# Reshaping a minibinder against tRNA-specific adenosine deaminase

The binder covers a patch of tRNA-specific adenosine deaminase from Pseudomonadota where strands, loops and neighbouring helices present hydrophobic and aromatic side chains among charged ones. It is a 65-residue minibinder that meets this surface with two helices.

Target sequence: MEEALSLAQAAADAGEVPVGAVITDGQGRLLAARRNEMRKLNDATAHAELLAIRDAMAASGRDRLEQCDLYVTLEPCTMCAGAIAHARLRRVYYAAEDVKGGAVDNGVRFFHQPSCNHKVEAMGGLYQVRAEKLLKEFFATKR

Starting binder sequence: DKERERIRERLLRRNYKVIREKAKETLSPEILEKLEKAFDRLISLYNKKASEEEFEKLFEEIEKI

The two are predicted to dock like this:
């Protein structure tokens, strides 16, 4: 999680929404590390989670990330939750809850929906204060 | 092998649940830092396929936080 938090800080420093994501294999080895690049890529879907999933597949040469884990600094939205399920990730660790846009333990709770055909285990709310501080500070400078 | 993995999964979830509950109950930066370090150790133990004894030691440390 520390690596993801560092990436979130780097995103904030670059004027991007401060979200960072890393993917590890079943041994905890790093496969991918990305941050939010929505502004840089002019792409509303360029979320840290999605970019990390695509990079991990490219790096491993696989079209599924079974036994891999995702670490992300903010609760995944519905789009990213769907991508996580399609990639067949084993577990998602997230830091800050997102009551408005999150789709894992808030909102639609995507991994519990009948349309979700892969069982992803989610563990969130740890590092929440640190992750929320980054988000709060970032959005305070944008007012 | 599969049974040992199921036991590690159970221990991961149990320790996480206690850390999560304690994190919800406090605003102390010092206590939150200890809980965050405990979570990092929990993940490390899981990824290296540590013994049940190692998970139980960590659980006792978490309860003291």
């Amino acid at each position: 999680m520390e690596e993801a938090l560092s990436l979130a800080q780097a995103a904030a420093d670059a004027g991007e929404v401060p979200v960072g994501a890393v993917i590890t294999d079943g041994q905890g080895r790093l496969l991918a590390a990305r941050r939010n690049e929505m502004r840089k890529l002019n792409d509303a879907t360029a979320h840290a989670e999605l970019l990390a999933i695509r990079d991990a597949m490219a790096a491993s040469g696989r079209d599924r990330l079974e036994q891999c884990d995702l670490y992300v600094t903010l609760e995944p939205c519905t789009m990213c939750a769907g991508a996580i399920a399609h990639a067949r990730l084993r577990r998602v660790y997230y830091a800050a809850e997102d009551v408005k846009g999150g789709a894992v333990d808030n909102g639609v709770r995507f991994f519990h929906q009948p349309s979700c055909n892969h069982k992803v285990e989610a563990m969130g709310g740890l590092y929440q204060v640190r992750a929320e501080k980054l988000l709060k500070e970032f959005f305070a400078t944008k007012r | 092998d599969k049974e040992r993995e199921r036991i590690r999964e159970r221990l991961l979830r149990r320790n996480y649940k206690v850390i999560r509950e304690k994190a919800k109950e406090t605003l102390s930066p010092e206590i939150l830092e200890k809980l965050e370090k405990a979570f990092d150790r929990l993940i490390s133990l899981y990824n290296k396929k540590a013994s049940e004894e190692e998970f139980e030691k960590l659980f006792e440390e978490i309860e003291k936080i």

All structures here are computed, and so is every effect on binding; nothing is measured. Each trial mutates the template, meaning the best design so far, and is compared with it.

## Y16F and N47Y

How would affinity compare if the template carried Y16F and N47Y?

It is predicted to be lower. In the template, Y16 lies against target M123 and L126 and hydrogen bonds to the G124 backbone, while N47 rests on target Q27 and G28. The variant cannot be placed reliably, so its contacts offer no explanation.

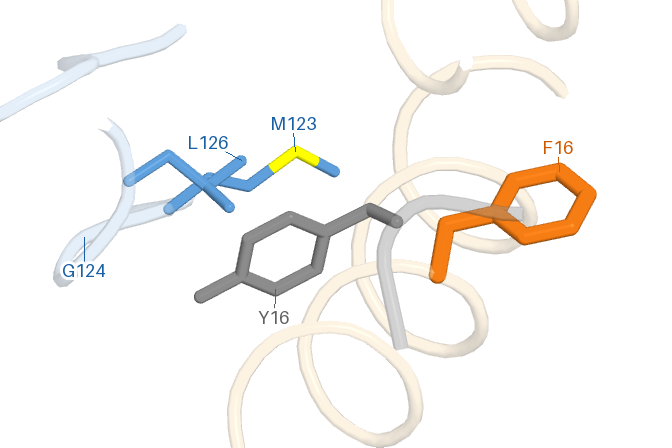
Y16F overlaid on the template's pose near target M123, G124 and L126, with the old side chain gray, the new one orange and target residues blue. The close-ups each come from a single predicted structure, whose polar contacts are dashed; a bond that most other predictions lack is treated as absent in the text.

## V18M and Y46F

Do V18M and Y46F affect how the binder binds?

They don't appear to in the prediction. Binder position 18 makes no lasting contact either way. Without its hydroxyl, the ring at 46 goes from resting on target R90 to grazing R90 and R91. The template stays.

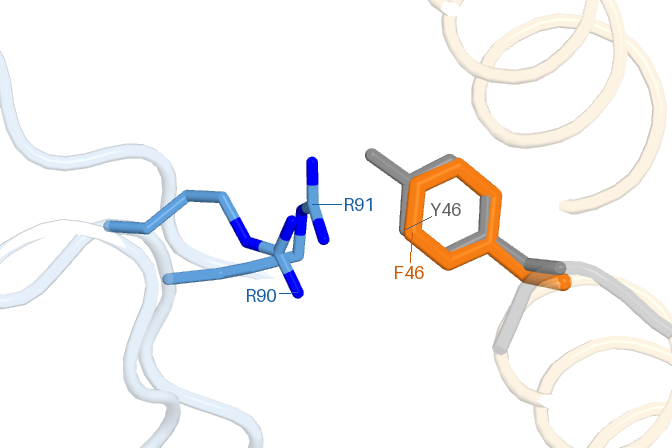
Y46F beside target R90 and R91.

## L32Q and N47Y

Do L32Q and N47Y reduce affinity?

No, predicted affinity stays about level, and neither is kept. Binder Q32 touches target V129 as the leucine does. Y47 adds hydrogen bonds to target T24, D69 and Y71, but binder L12 loses contact with target R91 and M123, which may offset that gain.

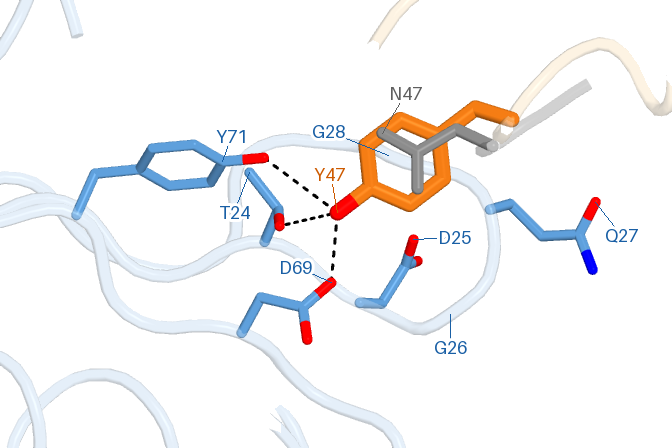
N47Y among target T24 to G28, D69 and Y71.

## R13W and E36W

Do R13W and E36W make a better or a worse binder?

A worse one, as modelled. The mutations remove two salt bridges, from binder R13 to target E121 and from binder E36 to target R130. Bulky, neutral tryptophan can replace neither, a plausible reason why no dependable complex emerges.

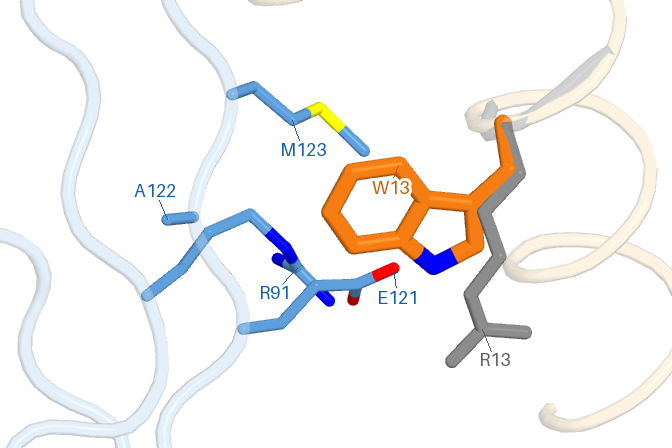
R13W overlaid on the template's pose near target R91, E121 and M123.

## I19L, L32Q and N47Y

Is binding lower or higher after I19L, L32Q and N47Y?

Predicted binding is higher, and all three enter the template. Binder Q32 still meets target V129, and Y47 again bonds to target T24, D69 and Y71 while covering the G26 to G28 loop. That pair was neutral without I19L, so leucine makes the difference in this setting. Both isomers touch target L126, but leucine's different branching may seat the helices better: binder Y16 gains a hydrogen bond to the target's M123 backbone, and F39 reaches target Y71. Some contacts go, including binder R20's salt bridge to target E97.

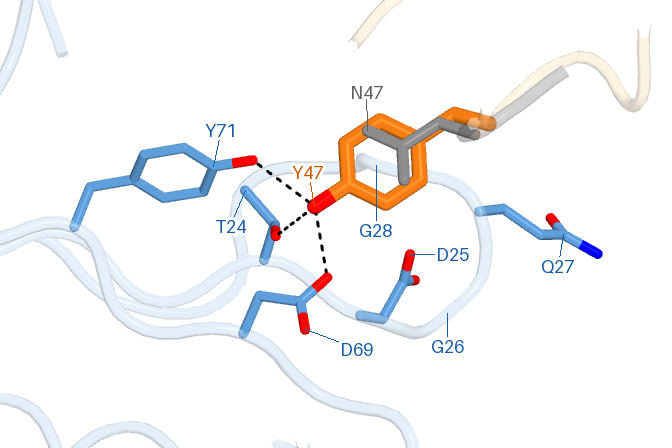
N47Y with target T24 to G28, D69 and Y71.

## R20S and E36M

Do R20S and E36M do anything to binding at all?

Yes, they are predicted to weaken it. Binder R20 only brushes target G124 to L126, whereas E36 leans on target Y127 and pairs with R130. Losing that charge pair may be the greater cost, though the variant's placement is uncertain.

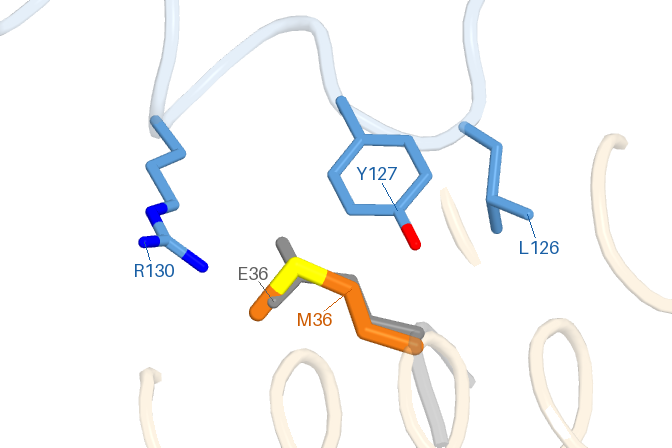
E36M near target L126, Y127 and R130.

## L12F, L19I and E36L

Imagine the template with L12F, L19I and E36L: how would its affinity compare?

It is expected to be far lower. The trial enlarges the side chain against target R91, reverses the helpful change beside target L126, and removes the acid facing target R130. No reliable binding arrangement is found, and any of the three could contribute.

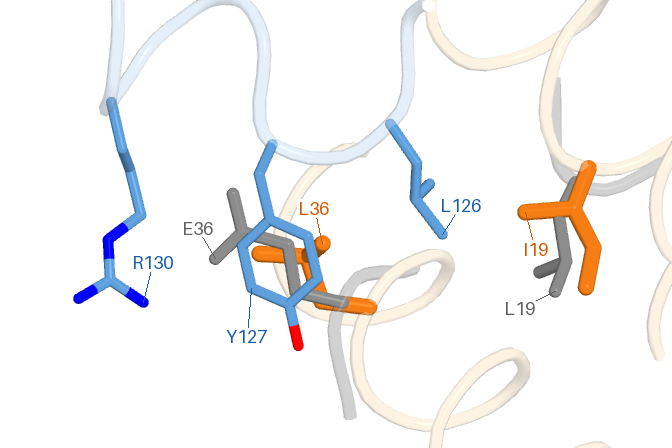
E36L and L19I beside target L126, Y127 and R130.

## E36I and D40P

Is binding affected by E36I and D40P?

It seems so: computed binding weakens. In the template, E36 pairs with target R130 and D40 hydrogen bonds to target Y127. Neither new side chain can do the same, and proline may also distort the second helix, though the modelled complex is too uncertain to show this.

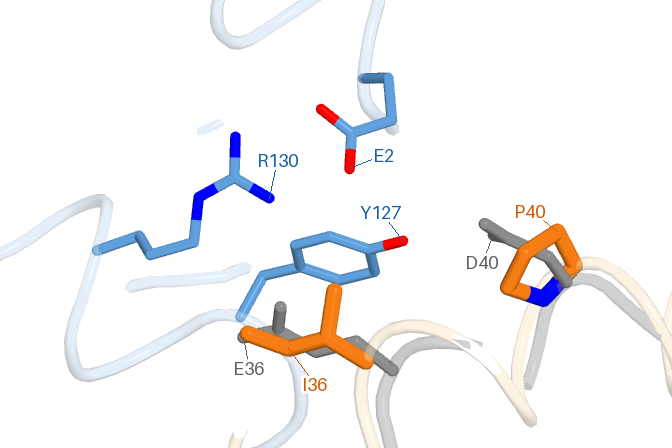
E36I and D40P overlaid on the template's pose near target E2, Y127 and R130.

## E9Q, L35F and I43L

Do E9Q, L35F and I43L reduce affinity?

Yes, according to the prediction. Binder E9 forms salt bridges with target R90 and R91, which neutral glutamine cannot keep. The other mutations reshape side chains that skim target L126 (position 35) and press on target Y93 (position 43). With no trustworthy placement, charge and shape both remain possible causes.

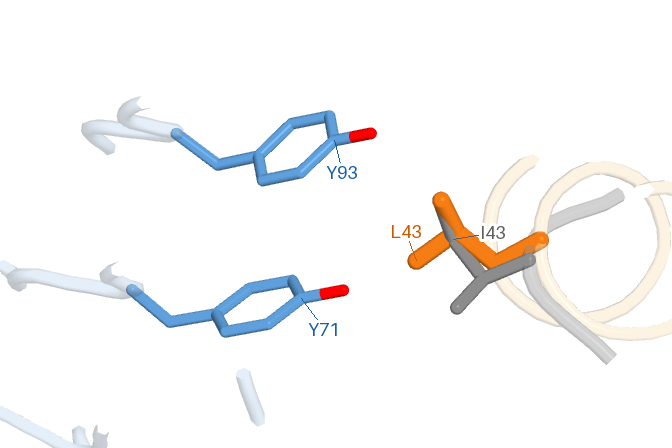
I43L near target Y71 and Y93.

## E5Y and Y16F

Would E5Y and Y16F turn this into a better or a worse binder?

A far better one, by prediction, and both join the template. Binder E5 has no stable partner, whereas Y5 hydrogen bonds to target R90. F16 gives up the tyrosine's bonds to the target backbone but keeps target M123 and L126 and adds Y93, a largely hydrophobic site that should suit a plain ring. Neither mutation can take sole credit. Y16F fared worse alongside N47Y in the starting design, so its value may depend on the surrounding sequence.

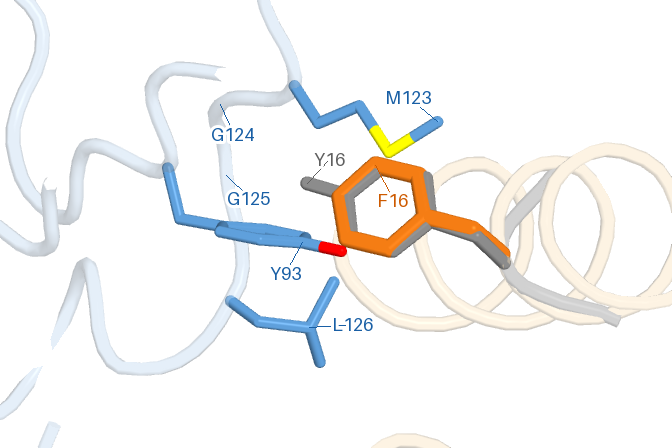
Y16F among target Y93 and M123 to L126.

## E9K, F16Y and Y47N

Is binding lower or higher with E9K, F16Y and Y47N?

Much lower, as computed. Lysine puts a positive charge where binder E9 pairs with target R91, N47 gives up the tyrosine's reach to target T24, D69 and Y71, and Y16 returns a hydroxyl to the site by target M123. All could matter, but the variant finds no convincing fit that would separate them.

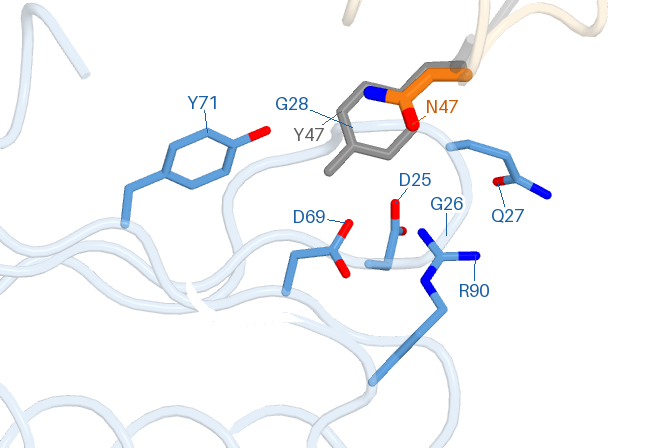
Y47N near target D25 to G28, D69, Y71 and R90.

## Y5D, R13N and L27F

Do Y5D, R13N and L27F change binding at all?

Yes, predicted binding weakens sharply. Binder D5 loses the hydrogen bond to target R90, and N13 loses the salt bridge to target E121, only grazing M123. Binder loop position 27 scarcely reaches target V129 either way, so the lost polar links are the likelier cause.

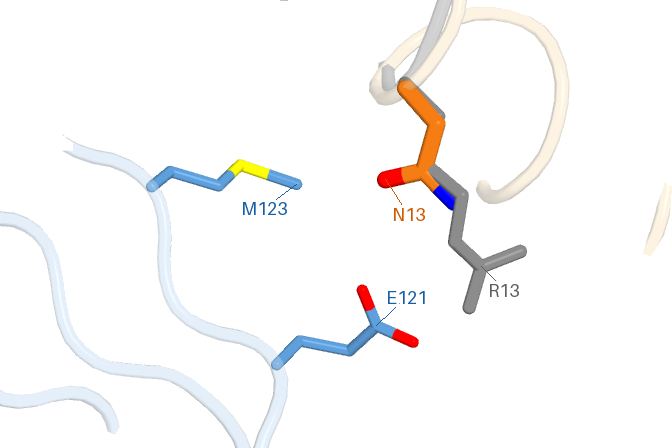
R13N beside target E121 and M123.

## E9D and R20L

How would affinity compare in a version differing only by E9D and R20L?

It is modelled as far lower. Aspartate keeps the charge of binder E9 but may be too short to pair well with target R91. Leucine cannot supply the hydrogen bond that R20 makes to the target's G124 backbone in this template. Both are inferences, as the variant has no well-defined position.

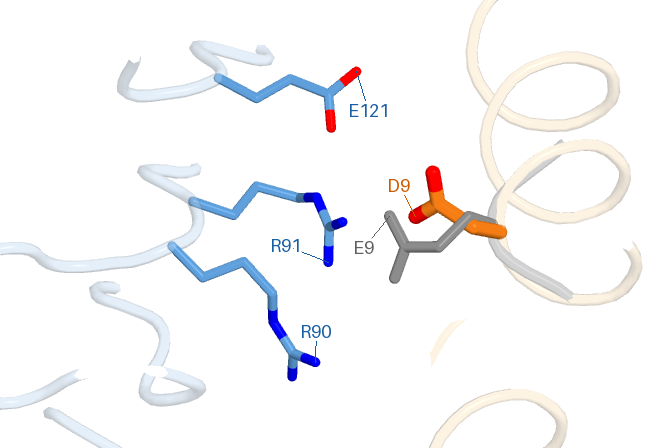
E9D overlaid on the template's pose near target R90, R91 and E121.

## F16N and E36Q

Do F16N and E36Q affect the binder's hold on the target?

They seem to: predicted binding falls steeply. Small, polar asparagine replaces the ring lying against target Y93, M123 and L126, and glutamine removes the charge facing target R130. Either loss could explain why the complex is no longer modelled reliably.

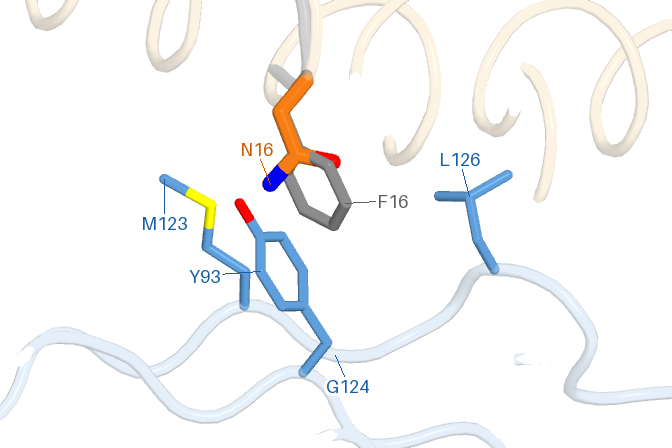
F16N overlaid on the template's pose near target Y93, M123, G124 and L126.

## R13Y, R20G and Y47L

Do R13Y, R20G and Y47L lower affinity?

Yes, the predicted drop is large. The new side chains cannot keep the salt bridge to target E121, the hydrogen bond to G124, or the network with T24, D69 and Y71. Glycine may also loosen the binder's first helix. Where the variant sits is unresolved.

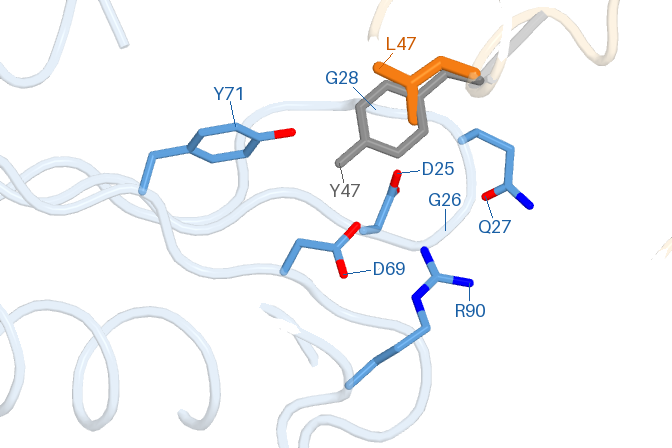
Y47L overlaid on the template's pose near target D25 to G28, D69, Y71 and R90.

## E21D and I43T

Is the binder better or worse with E21D and I43T?

Better, in the prediction, and both are kept. Binder position 21 has no steady contact before or after. At 43, the smaller threonine touches target Y71 instead of Y93, and binder F39 regains Y71, perhaps because it has more room. Binder Y5 loses its bond to target R90, suggesting that link is dispensable. Neither mutation is tested alone.

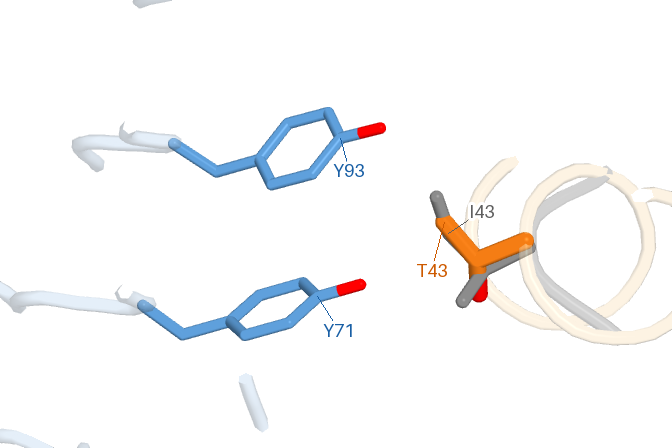
I43T beside target Y71 and Y93.

## I19L, L32Q, N47Y, E5Y, Y16F, E21D and I43T together

This last template is the best design overall. It is predicted to bind far better than the start, with a confidently modelled interface.

Final binder sequence: DKERYRIRERLLRRNFKVLRDKAKETLSPEIQEKLEKAFDRLTSLYYKKASEEEFEKLFEEIEKI

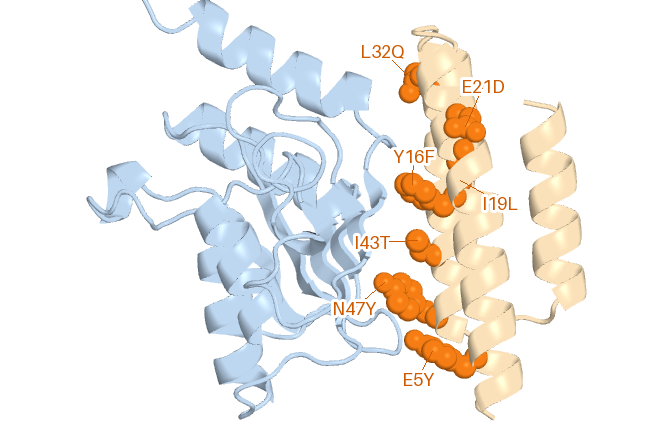
The whole final complex, with the target pale blue, the binder pale orange and side chains that differ from the start as orange spheres.

What does this target want from a binder?

The predictions favor a hydrophobic centre, with binder F16, L19 and F39 covering target Y93, M123 and L126. Beside it, the best design sets a small T43 against target Y71, while Y47 offers both reach and a hydroxyl to target T24, D69 and Y71.

Around that centre they favor complementary charges: glutamate at binder 9 for target R91, arginine at 13 for target E121, and glutamate at 36 for target R130, with binder D40 hydrogen bonding to target Y127. Every trial altering these residues or binder R20 fares worse, though always with several mutations at once. Binder positions 18, 21, 32 and 46 appear more tolerant. The predictions argue against neutralizing or reversing the paired charges, putting a small polar residue at 16, or placing proline or glycine in the contact helices.